# Mutating a nanobody against a DUF1311 domain-containing protein

The target is a DUF1311 domain-containing protein from Campylobacterota.

Target sequence: MKKFLLLAIVSLAFADMKTSQIVAIDAIIQTYKSRLACLENNEANFCIDKFPLDQRSDTLAKTFAMSFPKAFYASKLQRDIKILEKQKLCFGRAVSEIEAKKCFNQF

Starting nanobody, numbered sequentially along the chain: QVQLQESGGGLVQAGGSLRLSCAASGITISGSLLAWYRQTPGKQRERIAIIDSEELTGYVDSVKGRFTISRDDAKNTMYLQMNSLIPEDTAVYYCNLLKLGVTDYDEFWGRGTQVTVSS

Predicted complex (target, then binder):
């Protein structure tokens, strides 16, 4: 009984960790997609403020957008979305903590 | 240890051409934002060409149509093809690499290569 319950607890904790990572990745992807659509008709600083993530990430995004033409920020967003979508798939197919931890390093 | 090494500079007559190379070691250029800068004595370093990981390019007006930036990620090398050179192109040329993370970036510079265009 104790061994079976311990195995069940470890399995649930791993499934919760995967779900938490996938949900967090999806939230970032949706924010970046919203910024991309916004950039078609707006300046980068406006789009970052309209669709925020967190203060550190948004400060870095604004610094990049001030240093480079708008098209390069749009290109960076598209690249980051592709990376994050690959990370999401990596977590979705991972069957162990070792495999899941590789998803952070692979991209 | 990250190193960027420029090559291909030298003396060339006006109207001539040069091809600069920037070979990276200790880091892959794949996924990075790459640029060429140039500097003349007494002036600030100027970004003249830029290329991202999707090969989107940008140029300053003074070099548009004459210079072409390119990348070969398999060779870990960036290039600048410089055509129709004029004496005003005389400068030290630097390669620049921005390694872009989702939440951060690191910046690296080459040591520079001299280009001298004689009239």
């Amino acid at each position: 009984m104790k061994k079976f319950l311990l195995l069940a607890i470890v399995s649930l904790a791993f499934a919760d960790m995967k779900t938490s990572q996938i949900v967090a990745i999806d939230a970032i992807i949706q924010t970046y997609k919203s910024r991309l659509a916004c950039l078609e008709n707006n300046e980068a600083n406006f789009c970052i403020d309209k669709f925020p993530l967190d203060q550190r990430s948004d400060t870095l995004a604004k610094t990049f957008a001030m240093s480079f033409p708008k098209a390069f920020y749009a290109s960076k967003l598209q690249r980051d979305i592709k990376i994050l979508e690959k990370q999401k798939l990596c977590f979705g197919r991972a069957v162990s903590e070792i495999e899941a931890k590789k998803c952070f390093n692979q991209f | 240890q990250v190193q960027l090494q420029e090559s291909g500079g030298g003396l060339v007559q006006a109207g001539g051409s040069l091809r600069l190379s920037c070979a990276a070691s200790g880091i892959t250029i794949s996924g990075s934002l790459l640029a060429w800068y140039r500097q003349t004595p007494g002036k600030q370093r100027e970004r003249i060409a830029i290329i991202d990981s999707e090969e989107l390019t940008g140029y300053v007006d003074s070099v548009k149509g004459r210079f072409t930036i390119s990348r070969d990620d398999a060779k870990n090398t960036m290039y600048l093809q410089m055509n129709s050179l004029i004496p005003e192109d005389t400068a030290v040329y630097y390669c620049n690499l921005l390694k872009l993370g989702v939440t951060d970036y690191d910046e690296f510079w080459g040591r520079g290569t001299q280009v001298t265009v004689s009239s």

All structures and binding outcomes here are computer predictions, not measurements.

## Trial 1

The first mutation is Leu33 to Phe in the nanobody's CDR1, where the leucine rests against the target's Phe64, Phe68 and Phe72. Predicted affinity is lower, and the starting design stays. The variant has no reliable pose, so we can only suspect that the ring fits poorly among its present neighbors.

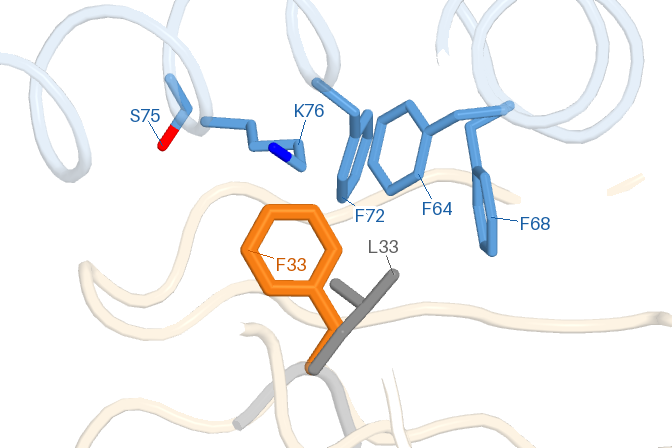
Leu33 to Phe near Phe64, Phe68 and Phe72, with the old side chain gray, the new one orange and target residues blue. These views use one predicted model apiece and draw its polar contacts as dashes; only those that persist from model to model count as bonds in the text.

## Trial 2

In CDR2, Asp52 lies against the target's Phe72 and hydrogen-bonds to its Ser75. The mutation is Asp52 to Thr. The calculation strongly disfavors it, and it is dropped. No convincing complex emerges, though threonine's branch next to the backbone could be awkward in this loop.

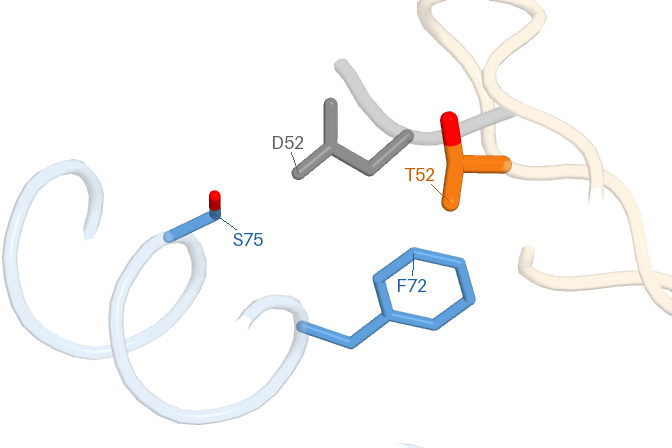
Asp52 to Thr, with the target's Phe72 and Ser75.

## Trial 3

Next comes Tyr105 to Trp in CDR3, replacing a ring that contacts the target's Leu60. This is computed to be favorable and gives the best design so far. The tryptophan lies against Thr63 and Phe64, and the backbone of the nanobody's Val102 gains a hydrogen bond to the target's Lys76. The broader indole probably covers this helical surface more fully.

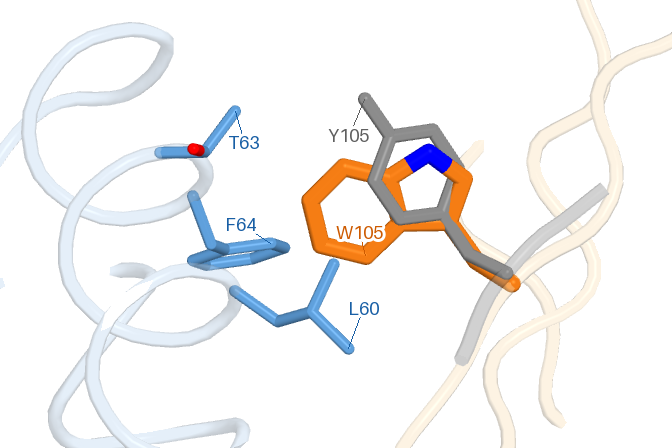
Tyr105 to Trp, with the target's Leu60, Thr63 and Phe64.

## Trial 4

This trial combines Leu33 to Tyr with Ile50 to Glu in CDR2. Both original side chains touch the target's Phe68 and Phe72, and Leu33 also meets Phe64. Predicted affinity is much lower, so neither is kept. The pose is uncertain and the mutations cannot be separated, but each brings a polar group to a greasy patch, where shedding water is likely to be costly.

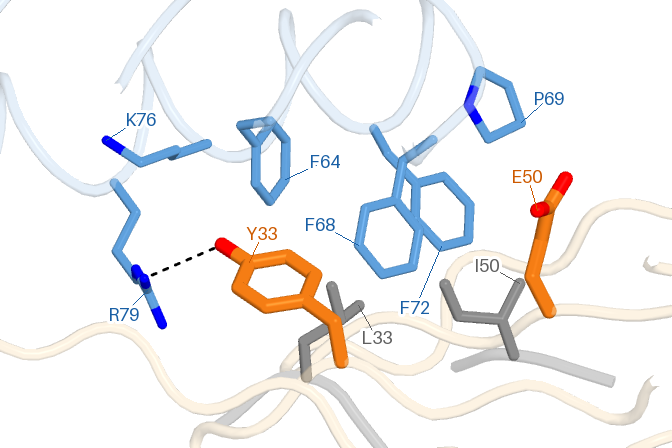
Leu33 to Tyr and Ile50 to Glu, near the target's Phe64, Phe68 and Phe72.

## Trial 5

Leu33 to Phe is now made in the Trp105 background, with the leucine still against the target's Phe64, Phe68 and Phe72. It is computed to be very unfavorable and is discarded. The ring keeps Phe64 and Phe72 but trades Phe68 for Lys76. That shift alone does not explain so large a penalty.

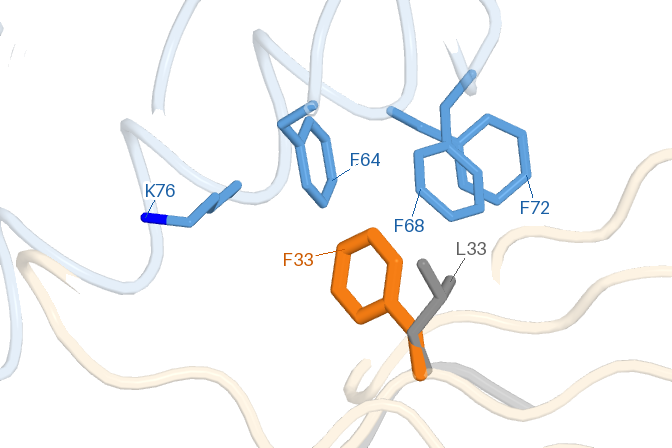
Leu33 to Phe, with the target's Phe64, Phe68, Phe72 and Lys76.

## Trial 6

Ser53, in CDR2, only grazes the target's Arg79, and the mutation is Ser53 to Lys. Predicted affinity is far lower, and the serine stays. The model cannot place this variant with confidence. Repulsion between the lysine and Arg79 is a plausible cause.

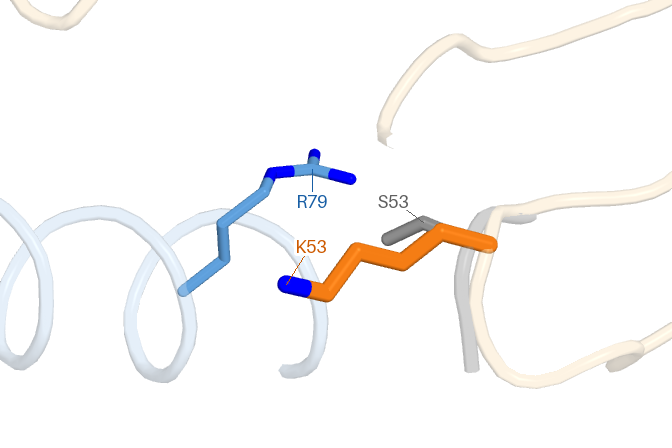
Ser53 to Lys, with the target's Arg79.

## Trial 7

Leu33 to Ile is paired with Leu100 to Ile in CDR3. Leu33 sits on the target's phenylalanine cluster, while Leu100 contacts Phe64 and Lys76 and hydrogen-bonds through its backbone to Arg79. The pair is disfavored by the calculation and set aside.

Ile33 loses Phe72, and Ile100 retains only Phe64. The nanobody's Val102 also loses its bond to Lys76 and its contact with Asp80, although Ser53 gains a hydrogen bond to Arg79. Branching closer to the backbone may compromise the fit at either position or both.

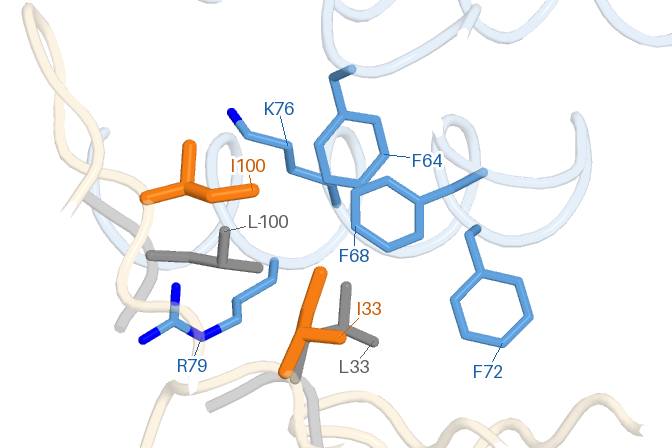
Leu33 to Ile and Leu100 to Ile, with the target's Phe64, Phe68, Phe72, Lys76 and Arg79.

## Trial 8

Leu33 to Val shortens the side chain facing the target's Phe64, Phe68 and Phe72. Predicted affinity is much lower, and Leu33 remains. Like isoleucine, valine misses Phe72. The nanobody's Leu98 picks up Phe64, but Leu100 loses its backbone bond to Arg79. Position 33 seems to need enough reach to meet Phe72.

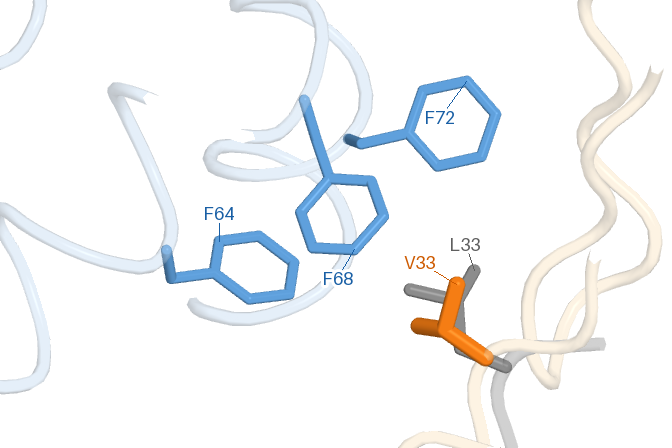
Leu33 to Val, with the target's Phe64, Phe68 and Phe72.

## Trial 9

Gly101 to Met adds a side chain at a CDR3 position that just brushes the target's Lys76 and Asp80. Predicted affinity is essentially unchanged, and the glycine is retained. The Met101 backbone hydrogen-bonds to Lys76, the nanobody's Asp104 forms a salt bridge with Arg56, and Trp105 reaches Leu60. However, Leu100 comes away from Phe64 and Lys76, so gains and losses may cancel.

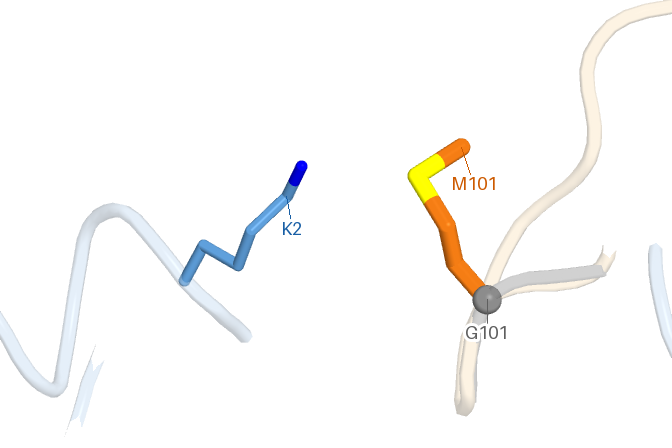
Gly101 to Met, with the target's Lys2.

## Trial 10

Further along CDR3, Thr103 makes only glancing contact with the target's Leu60. The mutation is Thr103 to Leu. The calculation favors it, and it joins Trp105 in the best design so far.

Leu103 settles against the target's Ile28 and Ser57. The backbones of Gly101 and Val102 gain hydrogen bonds to Lys76 and Tyr32, respectively, and Leu98 meets Phe64, while Leu100 gives up its bond to Arg79. A longer, nonpolar side chain probably helps seat the loop against the target's helices.

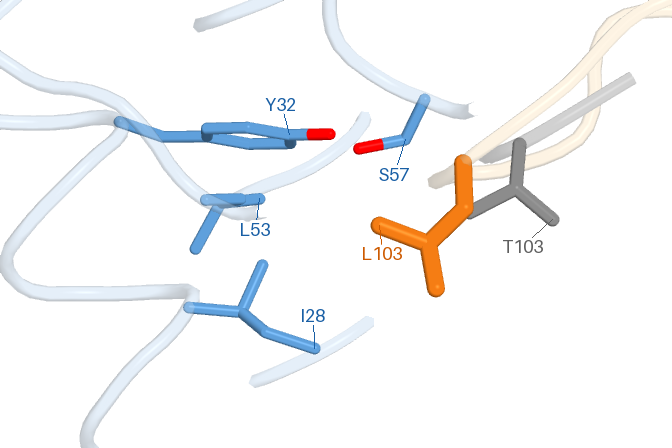
Thr103 to Leu, with the target's Ile28, Tyr32, Leu53 and Ser57.

## Trial 11

Here Leu33 to Phe is combined with Leu98 to Ile in CDR3. Both leucines contact the target's Phe64 and Phe68, and Leu33 also touches Phe72. Predicted affinity is higher, and both mutations are carried forward.

Phe33 lies against Phe64, Phe72, Ser75 and Lys76, while Ile98 keeps only Phe68. Leu100 regains its bond to Arg79, framework Arg47 meets Pro69, and Asp52 moves snugly against Ser75. In exchange, the nanobody's Leu56, Val102 and Leu103 lose packing with Ala71, Tyr32 and Ile28, respectively.

Phe33 was disfavored without these neighbors, so Ile98 may make room for the ring. But Leu103 has also arrived since then, and Ile98 is untested alone, so the credit cannot be assigned.

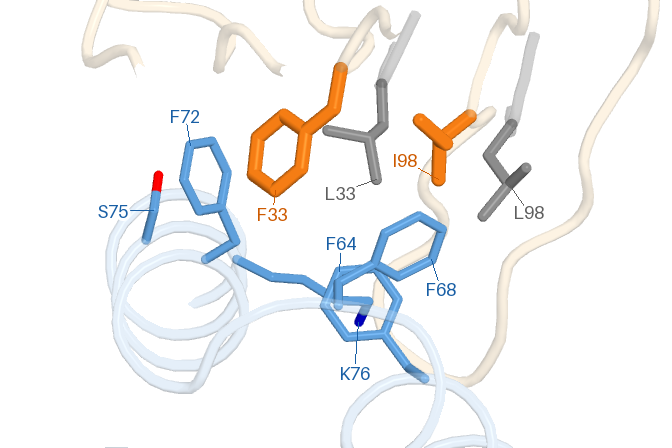
Leu33 to Phe and Leu98 to Ile, with the target's Phe64, Phe68, Phe72, Ser75 and Lys76.

## Trial 12

The mutations are Ile50 to Pro and Thr57 to Pro, both in CDR2. Ile50 rests on the target's Phe68 and Phe72, whereas Thr57 scarcely reaches Phe72. The pair is computed to be highly unfavorable and is not kept. No dependable pose results. Proline removes a backbone hydrogen-bond donor and restricts the chain, so either change could distort the strands supporting this loop.

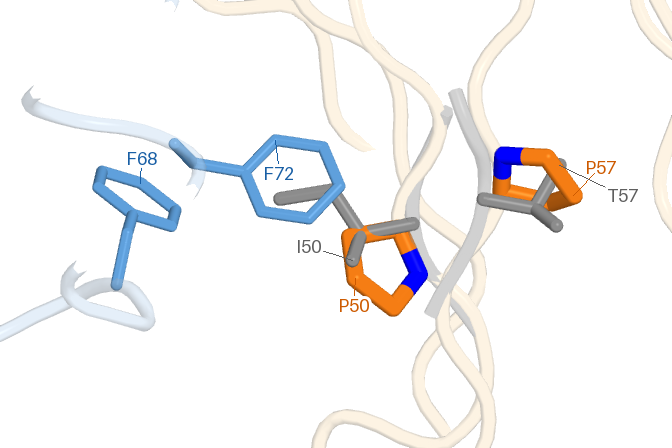
Ile50 to Pro and Thr57 to Pro, overlaid on the earlier design's pose, with the target's Phe68 and Phe72.

## Trial 13

Leu100 now lies along the target's Lys76 and Arg79, with its backbone bonded to the latter. The mutation is Leu100 to Phe. Predicted affinity is far lower, so the leucine stays. The ring touches Phe64, Lys76 and Arg79, but the backbone bonds from position 100 to Arg79 and from Gly101 to Lys76 disappear, as does Arg47's contact with Pro69. The extra bulk may push CDR3 out of position.

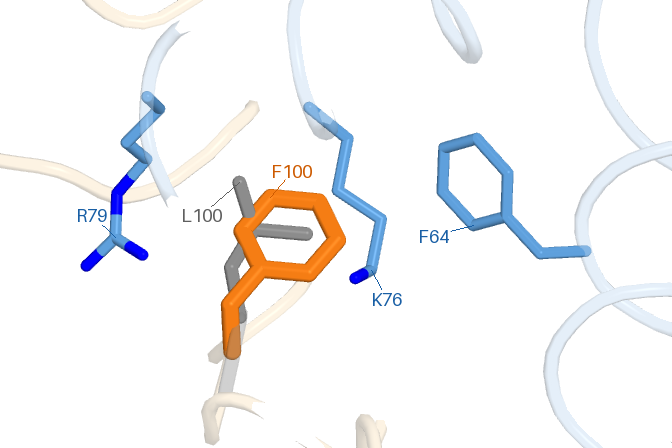
Leu100 to Phe, with the target's Phe64, Lys76 and Arg79.

## Trial 14

Leu100 to Gly and Leu103 to Asn alter the CDR3 leucines that contact, respectively, the target's Lys76 and Arg79 and its Ser57. The calculation heavily disfavors the combination, and both leucines are retained. With no trustworthy pose, the likely explanation is lost nonpolar surface and a floppier loop, though the share of each mutation is unknown.

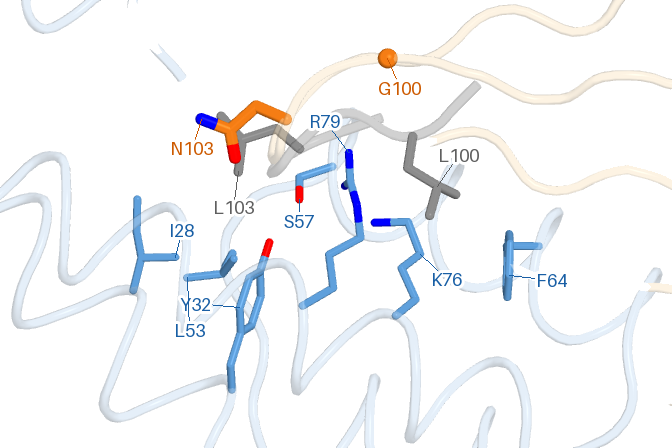
Leu100 to Gly and Leu103 to Asn, near the target's Ser57, Lys76 and Arg79.

## Trial 15

By now Trp105 covers the target's Leu60, Thr63, Phe64 and Phe68, and hydrogen-bonds to Thr63 and the Leu60 backbone. The mutation is Trp105 to Leu. Predicted affinity is much lower, and the tryptophan stays.

Leucine merely skims Phe64. Phe33 and Asp52 lose their packing on Ser75, and Arg47 leaves Pro69, while Leu56 and Val102 recover Ala71 and Tyr32. Together with the tyrosine comparison, this suggests that the site suits a broad ring with a hydrogen-bond donor.

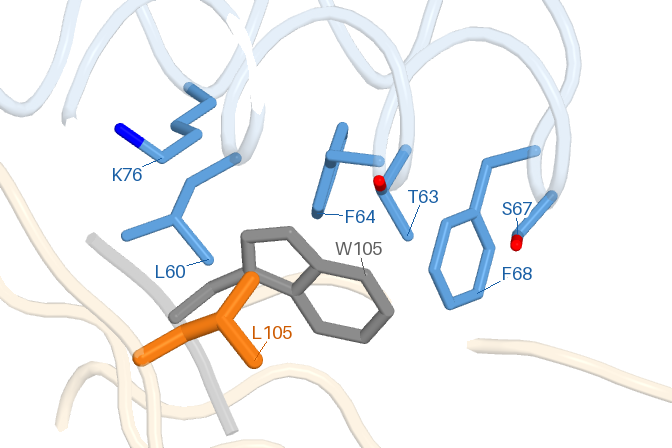
Trp105 to Leu, with the target's Leu60, Thr63, Phe64 and Phe68.

## Trial 16

Phe33 to Tyr adds a hydroxyl to the ring lodged among the target's Phe64, Phe72, Ser75 and Lys76. It is computed to be strongly unfavorable, and Phe33 is kept. The variant's placement is uncertain, as it was with Tyr33 in trial 4. The hydroxyl may lack either space or a hydrogen-bond partner.

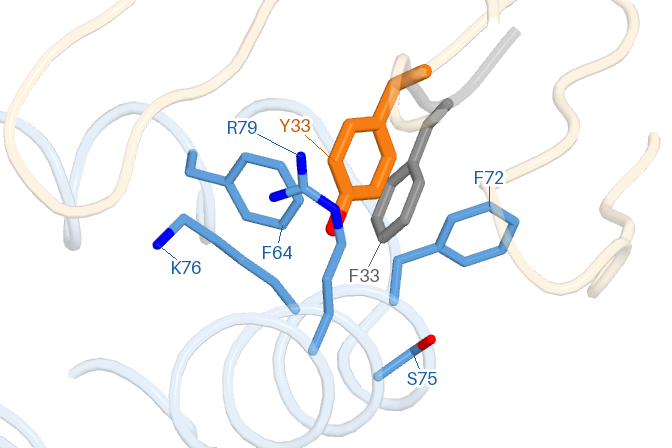
Phe33 to Tyr, with the target's Phe64, Phe72, Ser75 and Lys76.

## Trial 17

Asp52 to Ser changes a residue that sits against the target's Phe72 and Ser75 and hydrogen-bonds to Ser75. The calculation finds it about neutral, and the aspartate stays. Serine keeps only the Phe72 contact, while Leu56 regains Ala71. The charge and the hydrogen bond thus appear dispensable, which points to shape as threonine's problem in trial 2, albeit in a different background.

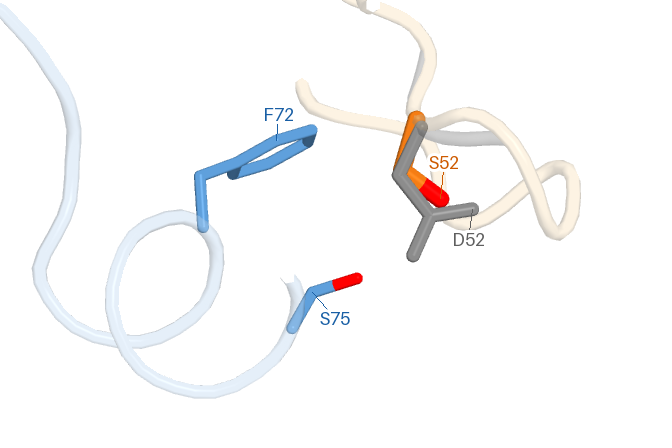
Asp52 to Ser, with the target's Phe72 and Ser75.

## The final design and the target's preferences

The best design overall comes from trial 11 and carries Leu33 to Phe, Leu98 to Ile, Thr103 to Leu and Tyr105 to Trp. Its interface is confidently modelled, and its predicted affinity is far higher than the starting nanobody's.

Final sequence: QVQLQESGGGLVQAGGSLRLSCAASGITISGSFLAWYRQTPGKQRERIAIIDSEELTGYVDSVKGRFTISRDDAKNTMYLQMNSLIPEDTAVYYCNLIKLGVLDWDEFWGRGTQVTVSS

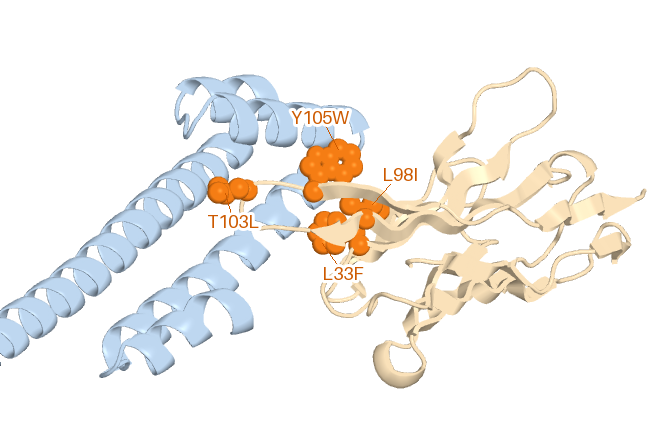
The final complex, with the target pale blue, the nanobody pale orange and the side chains that differ from the start as orange spheres.

The predictions favor nonpolar cover for the target's Phe64, Phe68 and Phe72, supplied by the nanobody's Phe33, Ile50, Leu56, Ile98 and Trp105, with Arg47 at the edge bonding to the Ser67 backbone. Position 105 does best with tryptophan. Position 33 depends on its neighbors: phenylalanine is favored only alongside Ile98 and Leu103, and leucine otherwise.

Along CDR3, the calculation prefers leucine at 100 and 103, while Val102 contacts the target's Asp80, Ile83 and Leu84. The backbone of positions 100 to 102 hydrogen-bonds to Arg79, Lys76 and Tyr32, and the Gly31 backbone also engages Arg79. Position 52 accepts a small polar residue without threonine's branch, and 101 tolerates methionine.

The predictions argue against valine or tyrosine at 33, threonine at 52, lysine at 53, phenylalanine at 100 and leucine at 105. Glutamate at 50, prolines in CDR2 and trimming the CDR3 leucines also look unfavorable, though these were tested only in combinations.